Scientist: Covering a greasy patch on a protein can also strip water from the polar groups around it. How does a small helical binder strike that balance on a site mixing nonpolar strands with aromatic and charged loop residues? The target is a cupin type-2 domain-containing protein from Chloroflexota, and the binder is a 71-residue minibinder.

Target sequence: MKVFHLPESVKFDQHRPHAEPLHVDKMGRVLLFGLRPGQTVAEHSAPSSPVYIVVLSGKGIFTGGDGIEHVLGPGAMLVINPDESHAIRALEDALTFVAILHGSPWS

Starting binder: MSVSELKSEIRRYAKLFLKIADETDDEEIKDRVLKTNAAIYIDYISDDKEALASAVEKASKAYTEAIARLQ

Computed backbone of the complex, before any changes:
Amino acid sequence: MKVFHLPESVKFDQHRPHAEPLHVDKMGRVLLFGLRPGQTVAEHSAPSSPVYIVVLSGKGIFTGGDGIEHVLGPGAMLVINPDESHAIRALEDALTFVAILHGSPWS
Amino acid sequence: MSVSELKSEIRRYAKLFLKIADETDDEEIKDRVLKTNAAIYIDYISDDKEALASAVEKASKAYTEAIARLQ
Repeated sequence: MKVFHLPESVKFDQHRPHAEPLHVDKMGRVLLFGLRPGQTVAEHSAPSSPVYIVVLSGKGIFTGGDGIEHVLGPGAMLVINPDESHAIRALEDALTFVAILHGSPWS
Repeated sequence: MSVSELKSEIRRYAKLFLKIADETDDEEIKDRVLKTNAAIYIDYISDDKEALASAVEKASKAYTEAIARLQ
């Protein structure tokens, strides 16, 4: 059993989003994201894996396959379907969230 | 190198890391290659040539260290 105290473990990069792998194995991965204000995770999809996201702090714009922008903050949870295109942008505050995949996004 | 070529290199390393993790009994190597695989993905989805070049460099270093340790 591994225990993490979030968001205290969040790291940020000056120039681009930081993805900290908290746990990675053959069954999936748990990633802790830190985005400085205005940073974006570019539009992409995760083939053959859903993505489960829980927002921890800050606010961001989350856009899914339908192109509808959702402004989400702490406590929001979303499910991104396999192969569904999505993008993320941090607003005025640093955005932190956990992303859980139960496959590899590499394919 | 072009963006396309850099992305192809990163993808090649990502697959090598998964293979190493499957084949090794060295838990330190397994952890390192899986974490590198996860960390370079955000750079991979970027069209930023500098981020892609940095990811290739990180991946190359991690691969070289893993191979040297496994010998």

Colleague: The structures and effects here come from computation, so they are plausible but unverified. Each trial mutates the parent, meaning the best binder so far.

Scientist: Trial 1 is N37→D, in helix 2. The asparagine hydrogen-bonds to target R29 and W106 and rests against that tryptophan. What would you expect?

Colleague: Roughly unchanged binding, so the parent stays. Aspartate forms a salt bridge with R29 and still contacts W106. However, binder K35 and K58 come close to target K11 and R16, and those like charges may cancel the benefit.

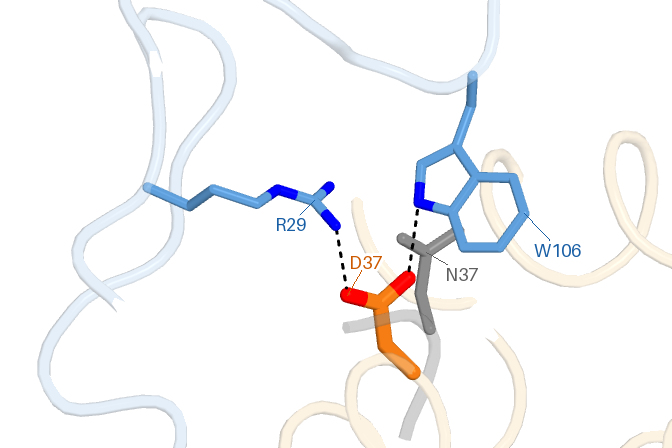
N37→D beside target R29 and W106, with the old side chain gray, the new one orange and target residues blue. In every panel, a dashed line is a polar contact in that particular model; some don't hold up in repeat predictions, and the text doesn't count them.

Scientist: A51, in helix 3, lies against target R16. Is binding gained or reduced with A51→E?

Colleague: Neither, by prediction, and alanine stays. The glutamate makes no lasting contact with the target. An opposite charge nearby does not guarantee a salt bridge.

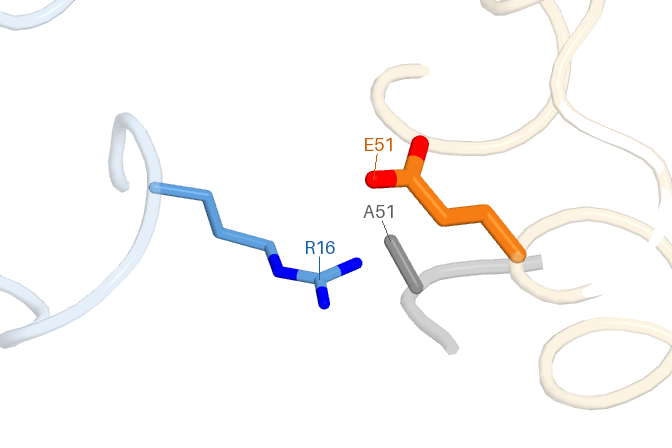
A51→E with target R16.

Scientist: I10, in helix 1, packs against target W106. Explain how I10→E changes binding.

Colleague: It erodes predicted binding, and the parent stands. The model finds no reliable placement for this binder. A carboxylate is probably a poor substitute for hydrocarbon beside the indole ring.

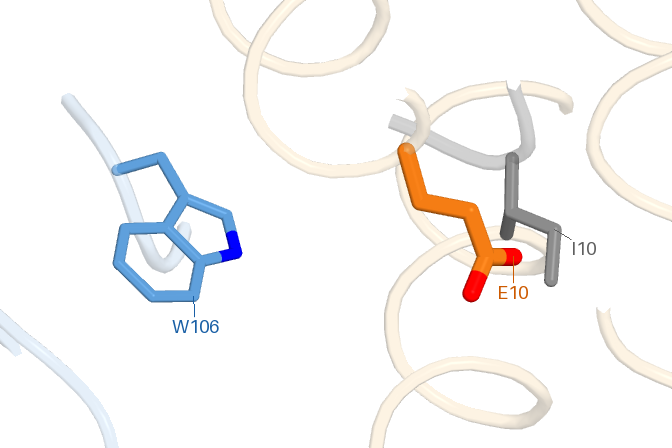
I10→E with target W106.

Scientist: A14, one turn along, also touches target W106. What would you expect from A14→R?

Colleague: Stronger binding, probably, and this becomes the parent. Arginine lies against W106 and hydrogen-bonds to its backbone, although binder N37 loses hydrogen bonds to target R29 and W106. The likely advantage is a side chain long enough to cover the ring and reach a polar partner.

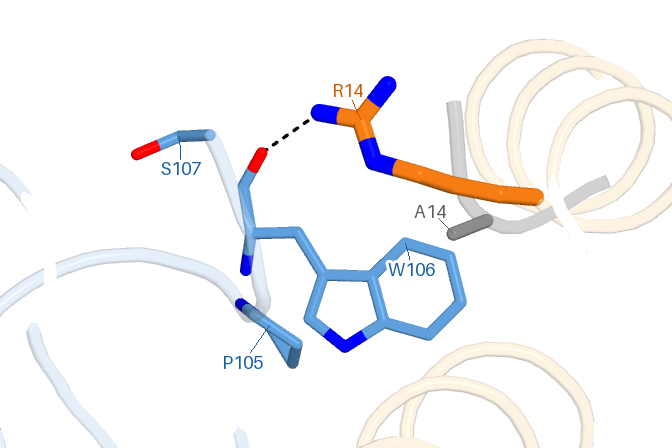
A14→R with target P105, W106 and S107.

Scientist: I42, in helix 2, sits on target P17, A19 and F33. Does I42→F gain or reduce binding?

Colleague: Predicted binding is about the same, so isoleucine remains. The ring keeps A19 and F33 and trades P17 for L31. Meanwhile, binder I10 and R14 lose their hold on target W106 as binder L18 and L34 take it up, so gains and losses may balance.

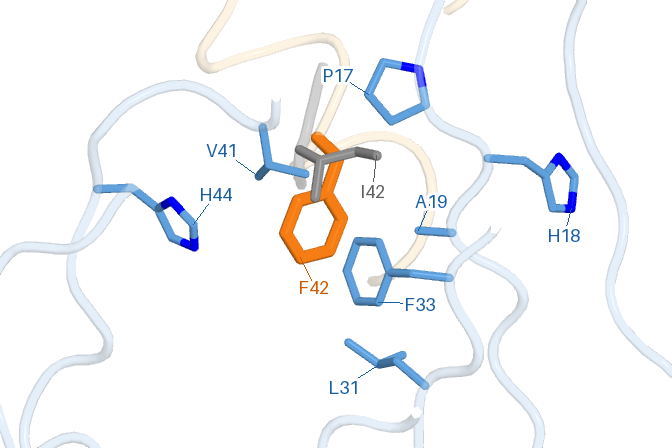
I42→F with target P17, H18, A19, L31, F33, V41 and H44.

Scientist: I40, also in helix 2, leans on target W106. How does I40→V change things?

Colleague: It sharply erodes modelled binding and is dropped. No dependable arrangement of the complex emerges. Valine is just one carbon smaller, which suggests a tight fit against the tryptophan or within the binder's own helices.

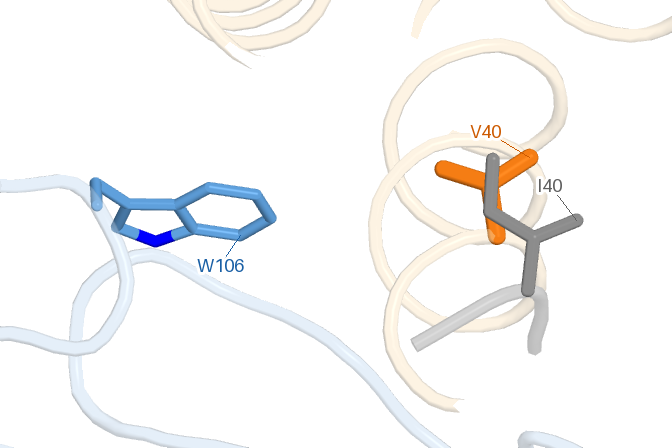
I40→V with target W106.

Scientist: What would you expect if I42→K replaced the isoleucine on target P17, A19 and F33?

Colleague: Expect much weaker binding, with no convincing way to dock, so the parent stays. Burying a charged amine among those nonpolar residues would presumably cost hydration with nothing in return.

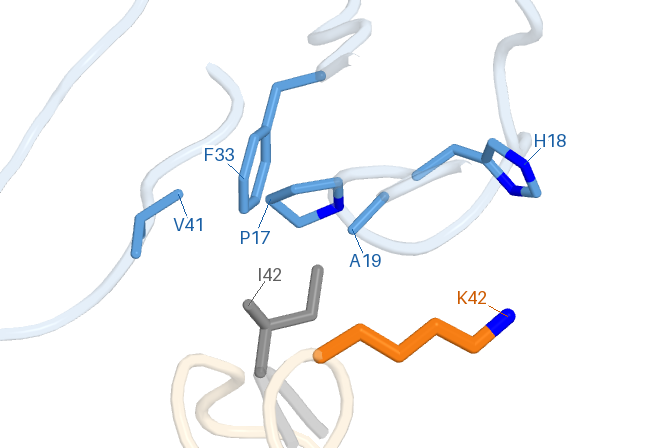
I42→K with target P17, H18, A19, F33 and V41.

Scientist: R14 covers target W106 and bonds to its backbone. Is binding gained or reduced with R14→V?

Colleague: Reduced, the model says, and the binder's position becomes uncertain. Arginine is kept. Like the original alanine, valine is short and has no side-chain donor, which may explain why both trail arginine.

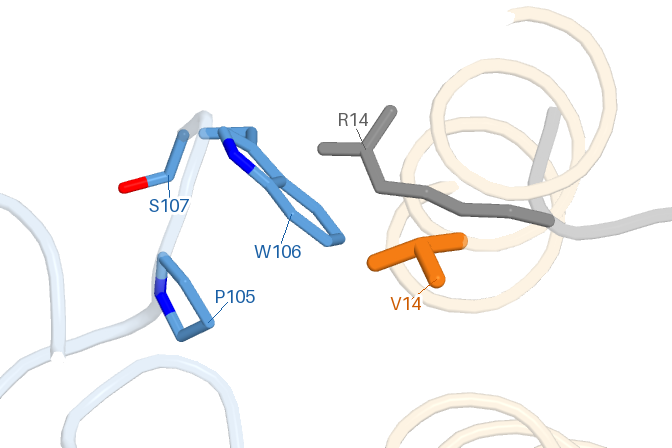
R14→V with target P105, W106 and S107.

Scientist: In helix 2, Y41 hydrogen-bonds to the backbone of target S45 and touches W106, while I42 covers target P17, A19 and F33. Explain the effect of Y41→H + I42→V.

Colleague: The pair greatly weakens predicted binding, leaves no trustworthy complex and is discarded. Histidine may fall short of S45, and valine may underfill the nonpolar patch, but their effects cannot be separated.

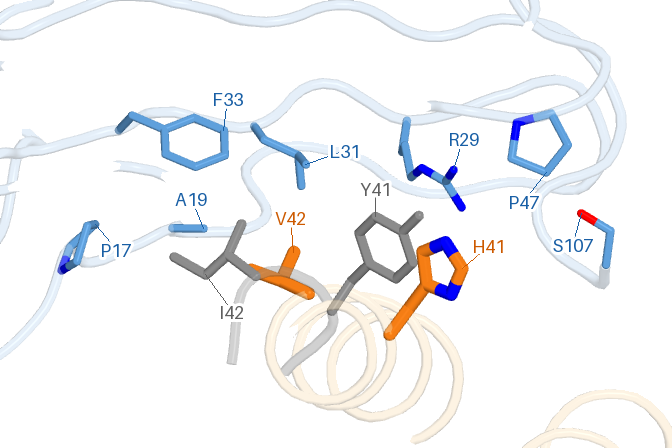
Y41→H + I42→V with target P17, A19, R29, L31, F33, P47 and S107.

Scientist: L34, in helix 2, packs against target V24. What would you expect from L34→F?

Colleague: Weaker binding, likely, so leucine stays. The model cannot settle on a binding mode. Both residues are hydrophobic, so the trouble may be shape, with a rigid ring fitting poorly where leucine sits.

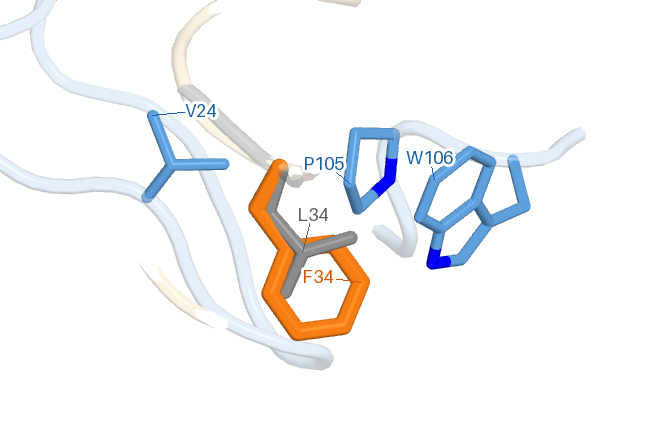
L34→F with target V24, P105 and W106.

Scientist: E50, in helix 3, only grazes target R16. Is binding gained or reduced with E50→L?

Colleague: Reduced in the prediction, with the docking left in doubt, and glutamate stays. So faint a contact hardly explains that, though losing a negative charge near R16 could contribute.

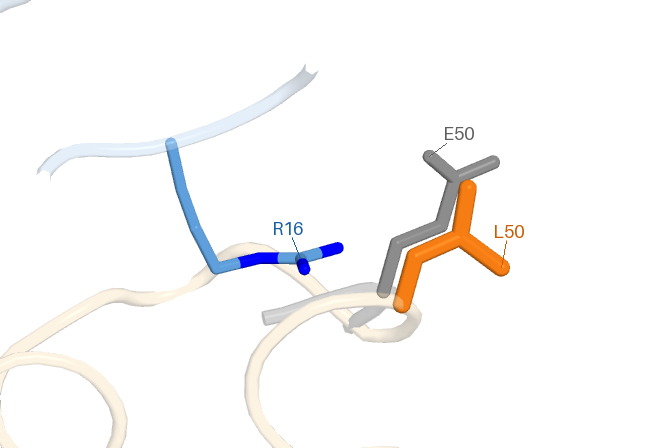
E50→L with target R16.

Scientist: I45, in helix 2, rests on target H44, and binder D47, in the following loop, has no steady partner on the target. How does I45→E + D47→G affect binding?

Colleague: It erodes computed binding, no clear placement survives, and the parent stands. Glutamate may spoil a nonpolar contact, or glycine may loosen the loop. This trial cannot say which.

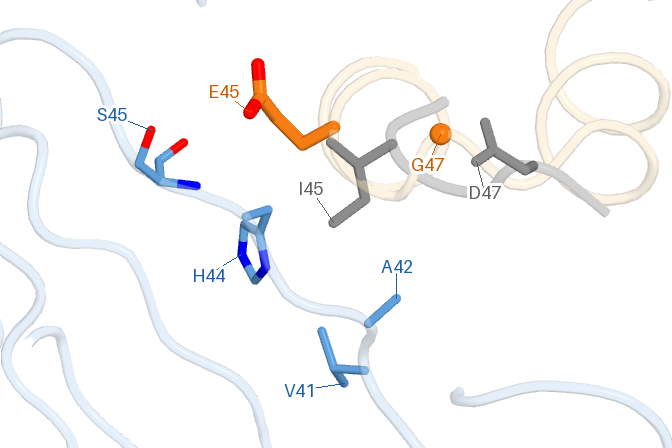
I45→E + D47→G with target V41, A42, H44 and S45.

Scientist: What would you expect from I42→Y, again replacing the isoleucine on target P17, A19 and F33?

Colleague: Expect much stronger binding, making this the new parent. Tyrosine covers A19, L31 and F33, and binder I45 picks up target A42. Phenylalanine reaches the same three residues without a gain, so the hydroxyl seems to matter. No hydrogen bond appears for it, though, and the contacts leave the difference unexplained.

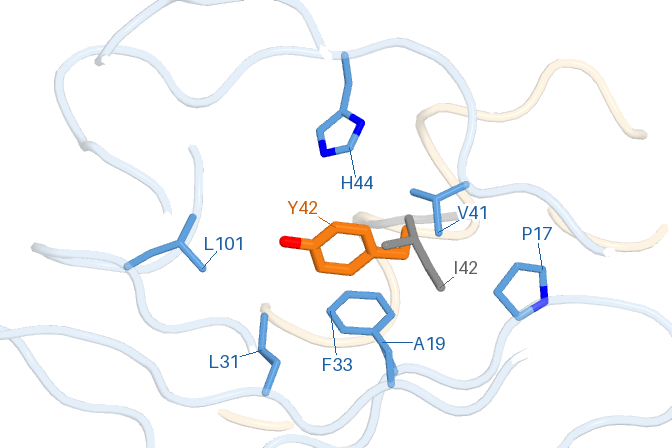
I42→Y with target P17, A19, L31, F33, V41, H44 and L101.

Scientist: L18, in helix 1, just brushes target W106. Does L18→K gain or reduce binding?

Colleague: Predicted binding is gained, and lysine is carried forward. It packs against W106, as binder F17, A21 and L34 now do, while binder I10, Y41 and Y44 let go. The tryptophan seems to find a different seat, plausibly against lysine's hydrocarbon stem, with the amine free to stay in water.

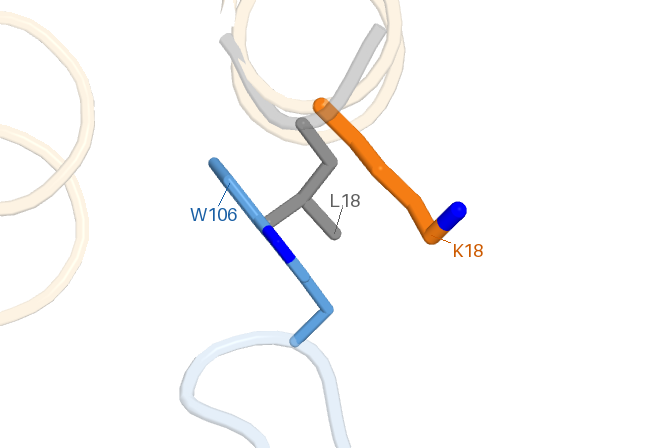
L18→K with target W106.

Scientist: Explain how I45→V changes binding, given the isoleucine's contact with target H44.

Colleague: It leaves modelled binding about as is, and the parent is retained. Valine still touches H44, so a smaller nonpolar side chain apparently suffices here.

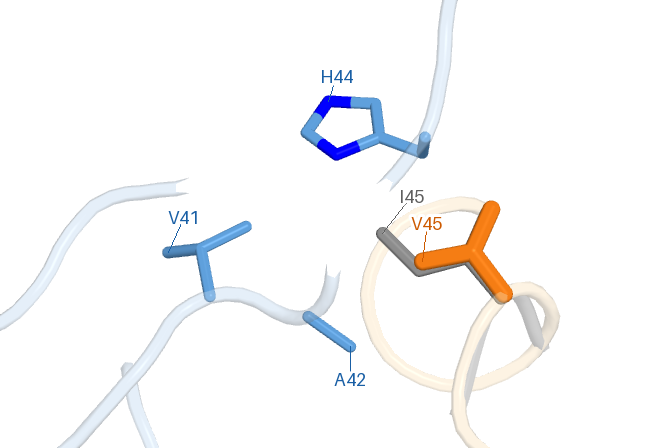
I45→V with target V41, A42 and H44.

Scientist: N37 now hydrogen-bonds to the backbone of target P105 and touches W106. Y44, in the same helix, has no lasting target contact. What would you expect from N37→G + Y44→F?

Colleague: Stronger binding, probably, and both mutations enter the parent. G37 barely meets P105 and W106, and F44 makes no steady contact. Binder R14 now bonds to the P105 backbone, and binder A38 moves from target P21 onto V24 and P105. Removing a side chain may let that loop nestle closer, but neither mutation can be credited alone.

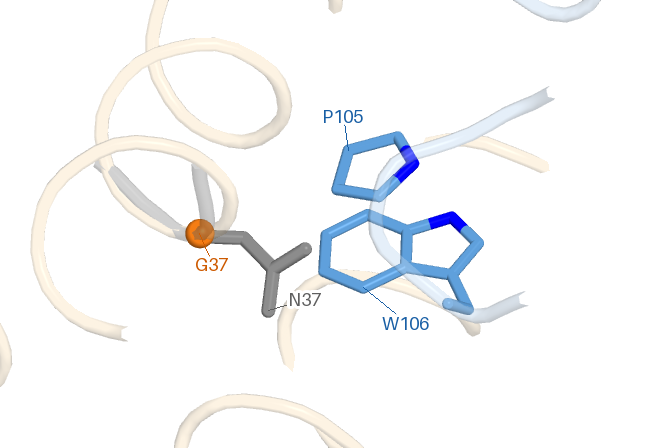
N37→G with target P105 and W106.

Scientist: K35, in helix 2, lies across target P21 and V24. Is binding gained or reduced with K35→W?

Colleague: Greatly reduced, by prediction, so lysine stays. Tryptophan packs on P21 and hydrogen-bonds to its backbone but loses V24. Despite some new contacts elsewhere, binder R14 stops packing on target W106 and binder I45 leaves target A42. The bulky ring may shift the whole binder.

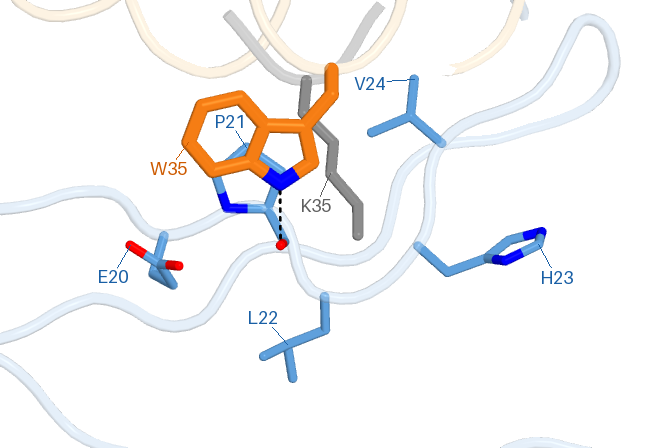
K35→W with target E20, P21, L22, H23 and V24.

Scientist: Which design comes out best overall?

Colleague: The one carrying A14→R + L18→K + N37→G + I42→Y + Y44→F. Its interface is modelled with confidence, and it is predicted to bind far better than the starting binder.

Final binder: MSVSELKSEIRRYRKLFKKIADETDDEEIKDRVLKTGAAIYYDFISDDKEALASAVEKASKAYTEAIARLQ

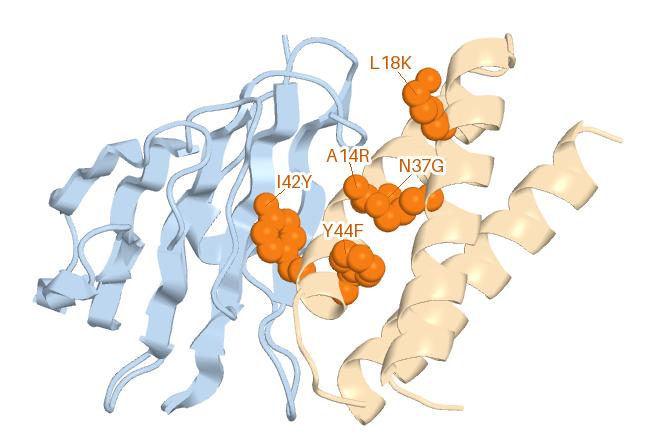
The whole final complex, with the target pale blue, the binder pale orange and side chains that differ from the start as orange spheres.

Scientist: So what does this target want from a binder?

Colleague: The predictions favor two main grips. One surrounds target P105 and W106, using binder F17, L34 and the long side chains of R14 and K18, with the arginine bonding to backbone. The other places binder Y42 over target A19, L31, F33 and H44, where tyrosine outdoes both isoleucine and phenylalanine.

Supporting these, binder L34, K35, A38 and A39 cover target P21 and V24, binder Y41 bonds to the backbone of target S45, and isoleucine or valine at binder position 45 meets target H44. G37 and F44 are favored as a pair.

In the binder, the predictions argue against glutamate at 10, lysine at 42, valine at 14 or 40, leucine at 50, and bulky rings at 34 or 35. Acids added at 37 or 51, near the target's arginines, bring no expected gain.